Target, a bacterial polymerase beta nucleotidyltransferase domain-containing protein: MDVDVQTEKKMKDQIIQIATQYHLQVIYAFGSRAKDALDLIEGRIECLTSTSSDLDIGVKPERPLTVEEKVEIAIFFEDLFNVPRVDVVVIPEAPIFLALEIVTGEILYKQDATYEAEYQLYIMRRAAELIPYERVKQEMILGL

Starting design, a 64-residue minibinder: MTEEEFYENIRERVEQAALKLPEESLEERLADFEAHAAEHPDDGTANVVIEALRERIEEKRRAR

This is the structural model for those sequences.
């Protein structure tokens, strides 16, 4: 009798397939559900809990994605994780503090380990340039 | 997340990234961060990254 030991490999293979299809160099999960998403892929849990929170996915493509491609990727992850909604953020298009949050999340896929490491450091360098200014701006907006 | 927890997360990410990079790449990144920090000495993120990069570069040099 076969035990479905292949479920973990199937999820990882599906992620590799979508990354190859859309030329994604790195894929991250971020936000409140990031660790759960990684745990599911690694087989540490069997399913994500039901919740109203969206699952947040950040991607770094080799070239810009069309709106249709972004929707297709979101639907793919909704089906893969069996969740009602995935928000897909294209990291180069994001505000820098959001980009920083994304790259410090959980890595779901990397085409090349060296590239991914350099990308994280690149984003941190960009965020460092803006941190004093952004903090002041956020305080003004929030009335702090 | 507290400010200290944020900086510790940054440090851990830099350390993990540095394991994957050759010494030359780390030296280039360190120089870029040091130039920034010279103009922005109160940038806590930059200072944490600088410290982590220096430690990793020294480790790689000792391993040669």
């Amino acid at each position: 009798m076969d035990v479905d030991v292949q479920t973990e490999k199937k999820m990882k293979d599906q992620i590799i397939q979508i990354a190859t299809q859309y030329h994604l160099q790195v894929i991250y999960a971020f936000g409140s559900r990031a660790k759960d998403a990684l745990d599911l892929i690694e087989g540490r849990i069997e399913c994500l809990t039901s919740t109203s929170s969206d699952l947040d996915i950040g991607v770094k493509p080799e070239r810009p994605l069309t709106v249709e491609e972004k929707v297709e990727i979101a639907i793919f992850f909704e089906d893969l994780f069996n969740v009602p909604r995935v928000d897909v953020v294209v990291i180069p298009e994001a505000p820098i503090f959001l980009a920083l949050e994304i790259v410090t999340g959980e890595i779901l896929y990397k085409q090349d380990a060296t590239y991914e490491a350099e990308y994280q450091l690149y984003i941190m360098r960009r965020a460092a340039e803006l941190i004093p200014y952004e903090r002041v701006k956020q305080e003004m907006i929030l009335g702090l | 997340m507290t400010e200290e927890e944020f900086y510790e997360n940054i440090r851990e990410r830099v350390e993990q990234a540095a394991l994957k990079l050759p010494e030359e790449s780390l030296e280039e990144r360190l120089a870029d961060f040091e130039a920034h920090a010279a103009e922005h000495p109160d940038d806590g993120t930059a200072n944490v990254v600088i410290e982590a990069l220096r430690e990793r570069i020294e480790e790689k040099r000792r391993a040669r």

The site is mostly helical. It includes the target's F97, L100 and T104, loop residue G105, strand residues E106 and K110, and a stretch from A113 to P132 that mixes nonpolar and charged side chains. Every substitution is made in the binder, and every residue numbered above 64 belongs to the target. All structures and outcomes here are computed, and none is measured.

## Candidate 1: H36L

Does H36L improve complementarity with the target?

Prediction: Yes, binding improves greatly. In the binder's second helix, H36 lies against the target's R125, A128 and E129 and hydrogen-bonds to the A128 backbone. Leucine keeps only the E129 contact, which hardly explains the gain. The benefit may be indirect: binder L21 leaves T114, but R13 gains a salt bridge to E106 and R29 gains one to E118. H36L enters the running best.

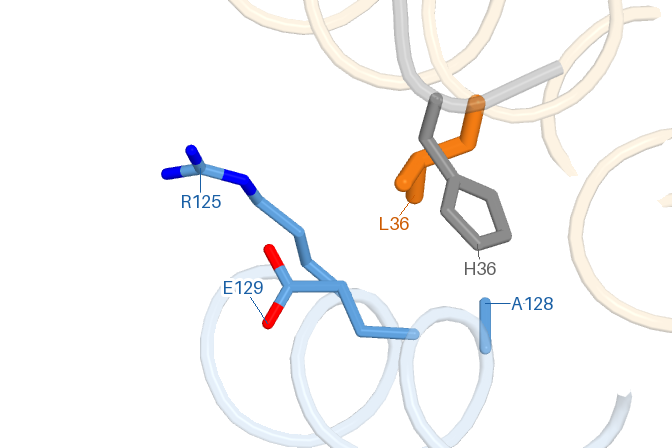
H36L beside R125, A128 and E129, with the old side chain gray, the new one orange and target residues blue. Here and below, any dashes link polar atoms that lie close in one sampled model; a bond that most other predictions lack is treated as absent in the text.

## Candidate 2: F6T/D42N

Would you expect F6T/D42N to help the binder engage the target?

Prediction: No, it should hinder engagement severely. F6, in the first helix, rests on the target's L100, a contact the small, polar threonine cannot hold. In a binder loop, neutral asparagine gives up D42's salt bridge to R135. Either loss could be responsible, and the pair is dropped.

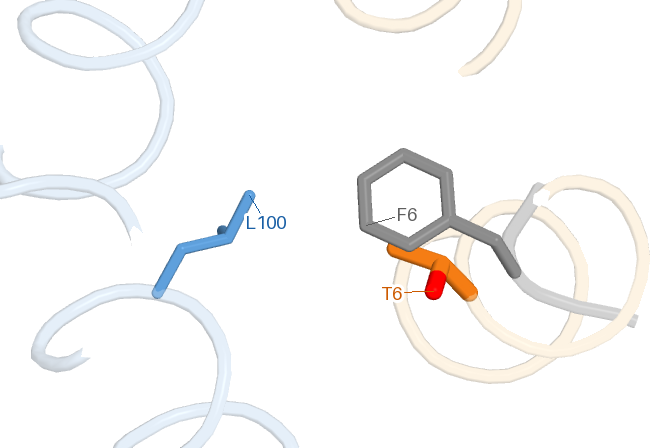
F6T with target residue L100.

## Candidate 3: R29K

Is the effect of R29K on affinity enhancing, neutral or detrimental?

Prediction: Strongly detrimental. From the second helix, R29 pairs with the target's E118 and lies against L121. Lysine keeps the charge but loses the salt bridge and only grazes L121. Binder T45 gains I131 while D32 leaves R125. Arginine's reach and broad charged tip probably matter here, so it stays.

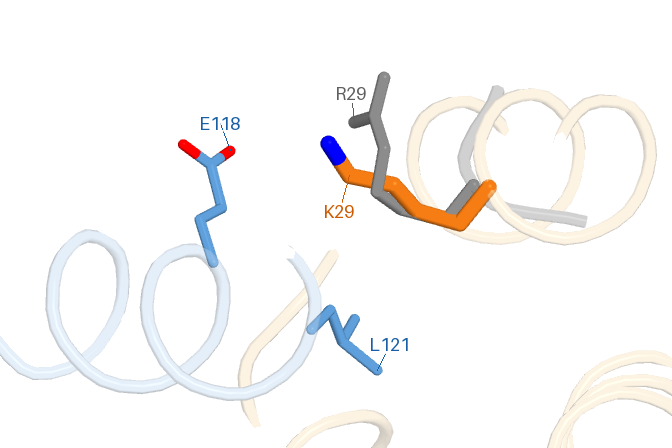
R29K with target residues E118 and L121.

## Candidate 4: D32Y

Assume D32Y is introduced. Is binding predicted to drop?

Prediction: Yes, sharply. D32, in the second helix, sits against the target's R125, where a small acidic side chain suits the positive charge. The tyrosine variant has no reliable placement on the target, so blaming bulk or lost charge is only an inference. D32 is retained.

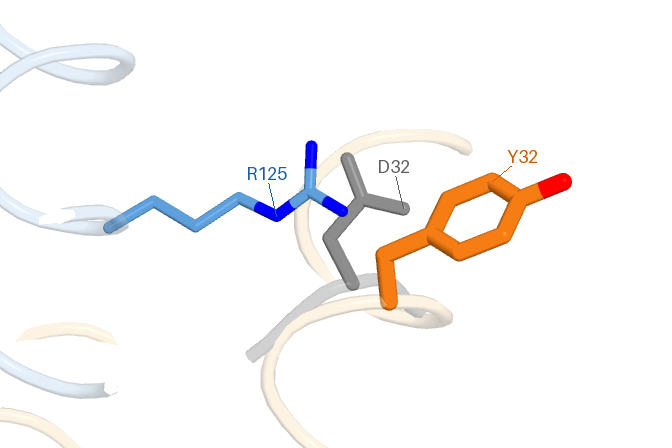
D32Y near target R125, with the variant laid onto the earlier design's pose.

## Candidate 5: I10V

Does I10V represent an improvement in binding?

Prediction: No, a large regression. I10, in the first helix, spans the target's L100 and M124. Valine, one carbon smaller, reaches only M124, which suggests that this nonpolar patch needs the fuller side chain. Isoleucine stays.

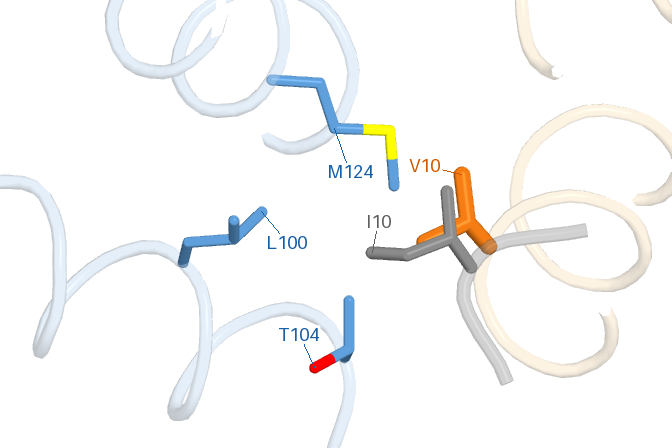
I10V with target residues L100, T104 and M124.

## Candidate 6: R13L

In your view, is R13L a gain or a loss for binding?

Prediction: Seemingly a heavy loss. From the first helix, R13 hydrogen-bonds to the target backbone at T104 and G105, rests on T104 and forms a salt bridge with E106. Leucine can make none of these polar bonds and settles on M124. The pose shifts, with binder V14 leaving L121 and D32 leaving R125. Arginine probably helps position the binder, and it is kept.

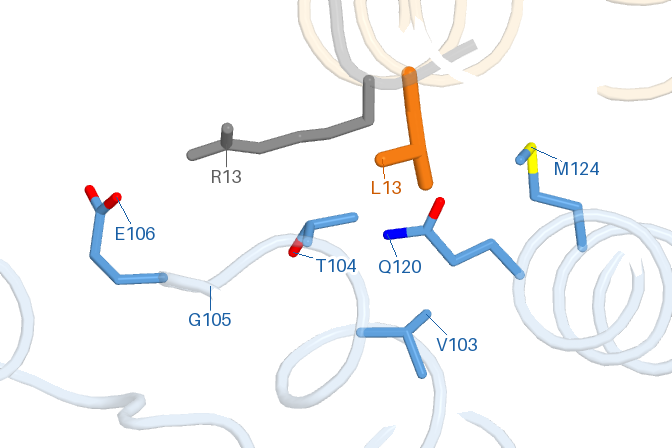
R13L with target residues including T104, G105, E106 and M124.

## Candidate 7: V49I

Does V49I improve complementarity at the interface?

Prediction: No, binding worsens markedly. V49, in the third helix, only brushes the target's L121 and M124. Isoleucine makes firmer contact with M124, binder R13 also reaches it, and L21 regains T114, but V14 loses L121. The added bulk may disturb neighboring side chains in this design, though the contacts give no clear cause. The substitution is set aside.

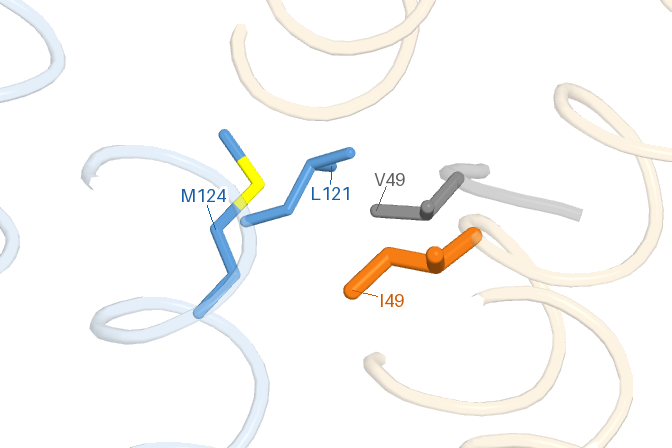
V49I with target residues L121 and M124.

## Candidate 8: S25T/H40Y

Would you expect S25T/H40Y to help engagement?

Prediction: No, it should hinder it. In the second helix, serine and threonine at position 25 both just skim the target's E118. Loop residue H40 rests on P132, whereas tyrosine finds no lasting partner. That is the more visible change, but the two effects cannot be separated. Neither substitution is kept.

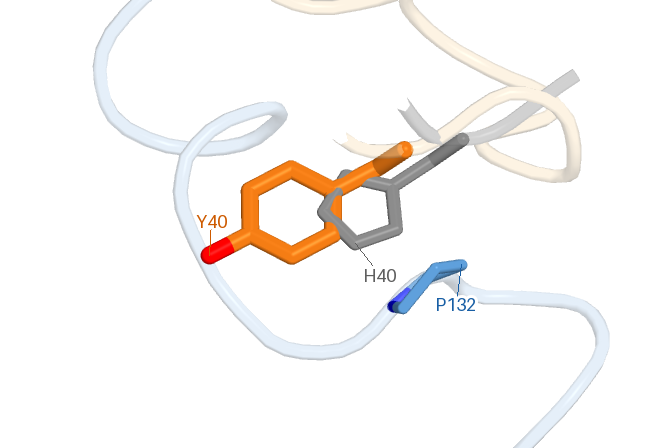
H40Y with target residue P132.

## Candidate 9: R29M

How would you classify R29M for affinity: enhancing, neutral or detrimental?

Prediction: Highly detrimental. Methionine could in principle cover the target's L121 as arginine does, but it has no charge to offer E118, and no dependable pose emerges. Together with R29K, this suggests that neither a long side chain nor a positive charge is enough to replace R29, which remains.

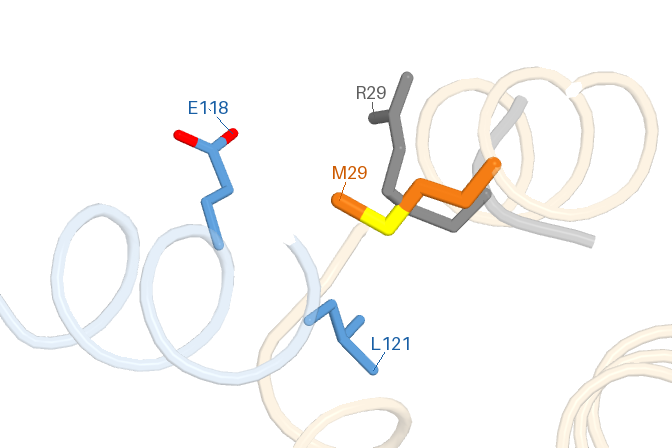
R29M with target residues E118 and L121.

## Candidate 10: V14K

If V14K is introduced, is binding predicted to fall?

Prediction: No, it stays about level. V14, in the first helix, contacts the target's nonpolar L121 and M124. Lysine instead hydrogen-bonds to Q120, and the binder adopts a different pose, so this says little about whether a charge fits the original arrangement. The running best is unchanged.

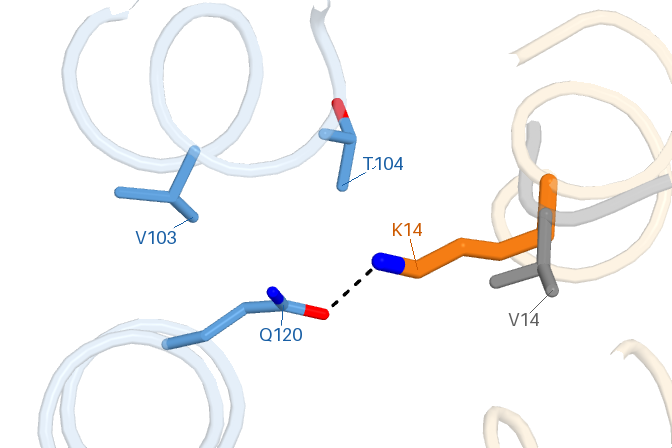
V14K with target residues V103, T104 and Q120, the old binder laid onto the new pose.

## Candidate 11: D43Y

Is the D43Y variant an improvement in binding?

Prediction: No, a major step back. Loop residue D43 nestles against the target's A128 and P132. Tyrosine contacts I131 instead, and binder H40 loses P132. The ring may be too large for this loop position, and aspartate stays.

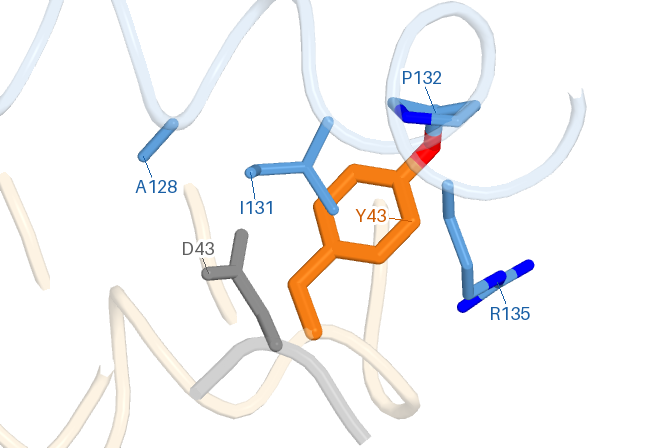
D43Y with target residues A128, I131, P132 and R135.

## Candidate 12: D43F

Would you call D43F a gain or a loss for binding?

Prediction: Seemingly a large loss. Phenylalanine keeps the target's A128 and P132 and adds E129, while binder L21 gains T114. However, I10 loses M124, R13 loses its E106 salt bridge and H40 loses P132. Both aromatic rings tried here appear to unsettle contacts beyond their own, and this one is also dropped.

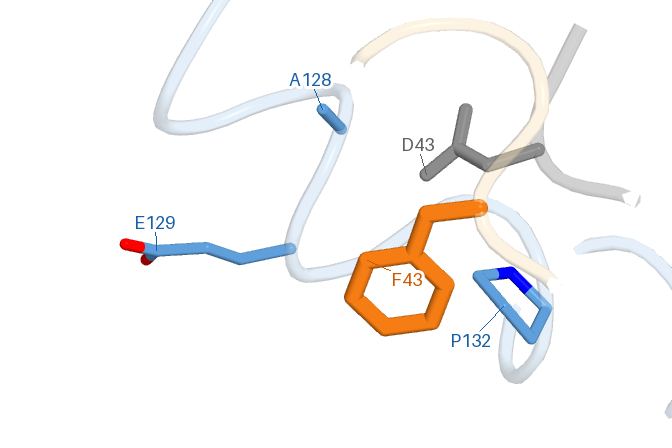
D43F with target residues A128, E129 and P132.

## Candidate 13: A17L

Does A17L improve the fit to the target?

Prediction: No, binding worsens. A17, in the first helix, faces the target's A117. Leucine extends to Q120 and L121 as well, and binder L21 gains T114, but the I10–M124, R13–E106 and V14–L121 contacts disappear. A larger residue plausibly wedges the helices apart where alanine lets them sit close. Alanine is retained.

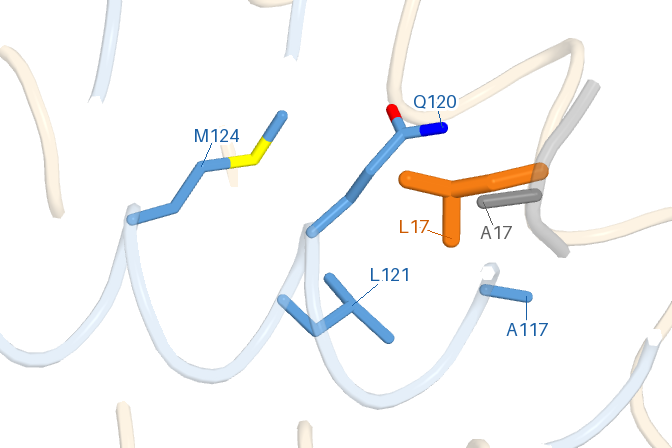
A17L with target residues A117, Q120, L121 and M124.

## Candidate 14: R13L/D43P

Should R13L/D43P help the binder engage the target?

Prediction: No, it should hinder engagement. L13 touches the target's T104 and M124 but again lacks arginine's polar bonds, and P43 holds no stable contact. Binder F6 gains I131, L21 gains T114 and A17 trades A117 for L121, while V14 loses L121 and D32 loses R125. The setback is milder than with R13L alone, for no evident reason. The pair is discarded.

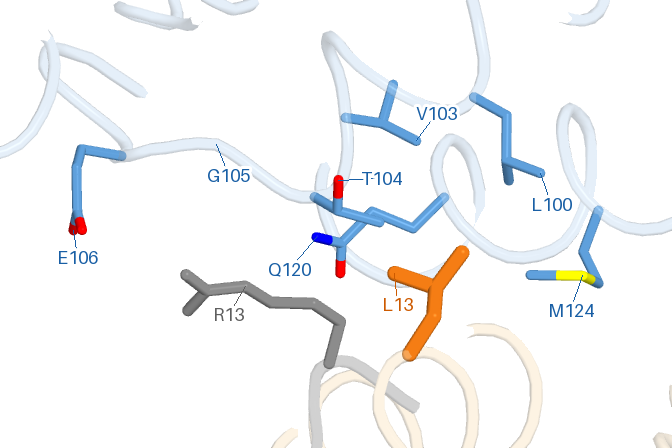
R13L with target residues including T104, G105, E106 and M124.

## Candidate 15: L36V/D42Y

For affinity, is L36V/D42Y enhancing, neutral or detrimental?

Prediction: Roughly neutral. V36 keeps the target's E129 and adds A128, while Y42 gives up the R135 salt bridge. Binder F33 gains L121 and H40 loses P132. The effects may cancel, or the salt bridge may matter little, which would point to F6T as the trouble in candidate 2. The running best stands.

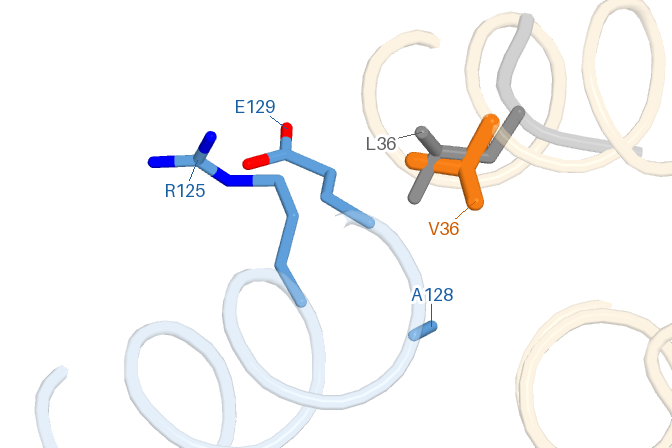
L36V with target residues R125, A128 and E129.

## Candidate 16: K20N

Suppose K20N is introduced. Is binding predicted to drop?

Prediction: No, it rises. K20, late in the first helix, touches the target's A113 and A117 and pairs with E116, but also lies near the positive K110. Asparagine keeps A113 and gains a backbone hydrogen bond with T114. That bond and relief from charge repulsion probably outweigh the lost salt bridge. K20N joins H36L in the running best.

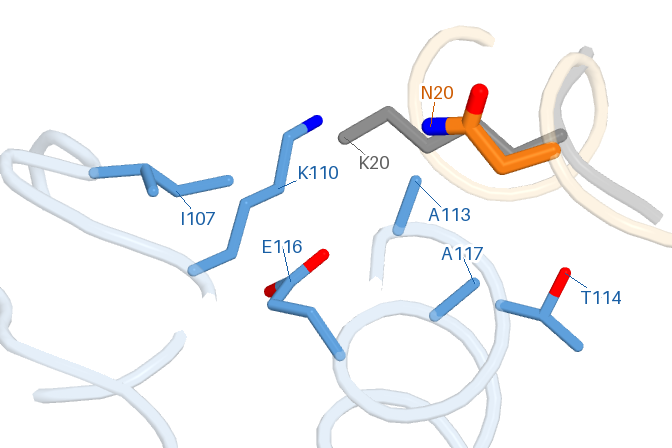
K20N with target residues including K110, A113, T114, E116 and A117.

## Candidate 17: V14A/T45I

Does V14A/T45I represent an improvement in binding?

Prediction: Yes, an improvement. A14 keeps the target's M124 but releases L121. In the third helix, T45 touches only A128, whereas isoleucine covers M124, A127, A128 and I131, and binder V49 now rests on M124. Wider nonpolar coverage is a plausible cause, although neither substitution is tested alone. Both are carried forward.

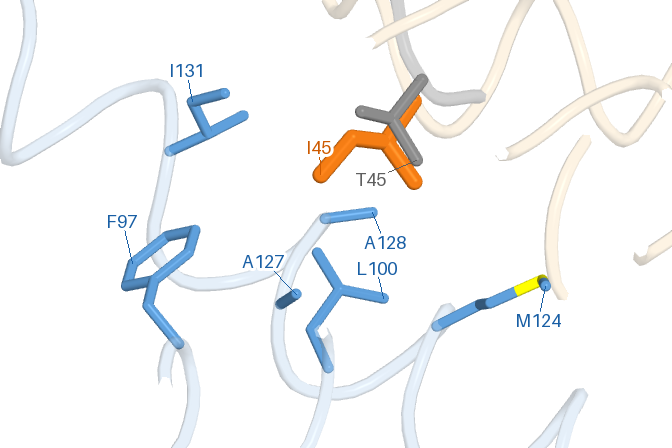
T45I with target residues including M124, A127, A128 and I131.

## Candidate 18: V49I

On this running best, is V49I a gain or a loss for binding?

Prediction: Seemingly neither, a wash. Isoleucine contacts the target's M124 just as valine now does, while binder A14 and I45 both lose it. As in candidate 7, the extra carbon seems to displace other contacts, though this time with no clear cost. Valine stays.

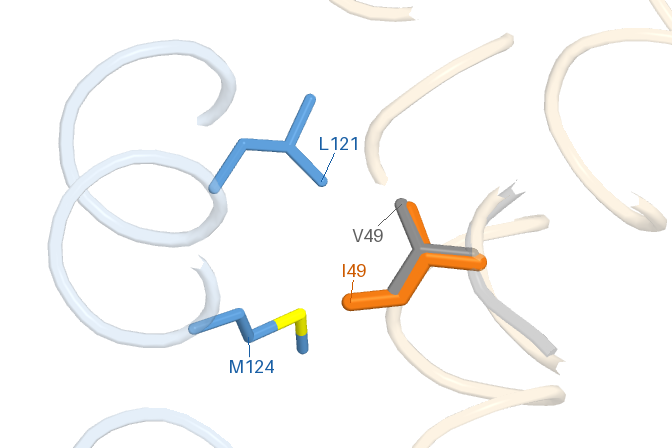
V49I with target residues L121 and M124.

## The overall best

Candidate 17, carrying V14A/K20N/H36L/T45I, is the overall best. Its interface is modelled with confidence, and it is predicted to bind far better than the starting design.

Final sequence: MTEEEFYENIRERAEQAALNLPEESLEERLADFEALAAEHPDDGIANVVIEALRERIEEKRRAR

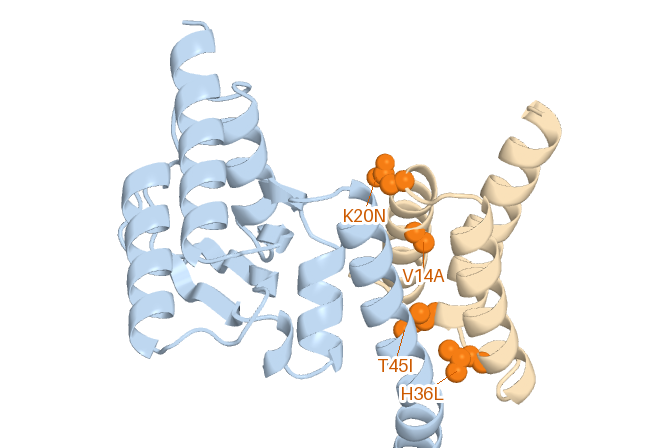
The whole final complex, with the target pale blue, the binder pale orange and the side chains that differ from the start as orange spheres.

## What this target wants

The predictions favor a nonpolar center around the target's M124, covered by binder I10, A14, F33, I45 and V49. F6 extends this coverage to L100, and I45 extends it to A127, A128 and I131.

Around that center they favor two arginines: R13 for E106 and the T104 and G105 backbone, and R29 for E118 and L121. They also favor acidic D32 beside R125, small A17 opposite A117, neutral N20 near A113 and T114, and an aliphatic residue at position 36 beside E129.

They argue against replacing either arginine, shortening I10, placing aromatic rings at 32 or 43, enlarging 17 or 49, and putting a positive charge near the target's K110. A residue that gains contacts can cost its neighbors theirs, so judge each substitution across the whole interface.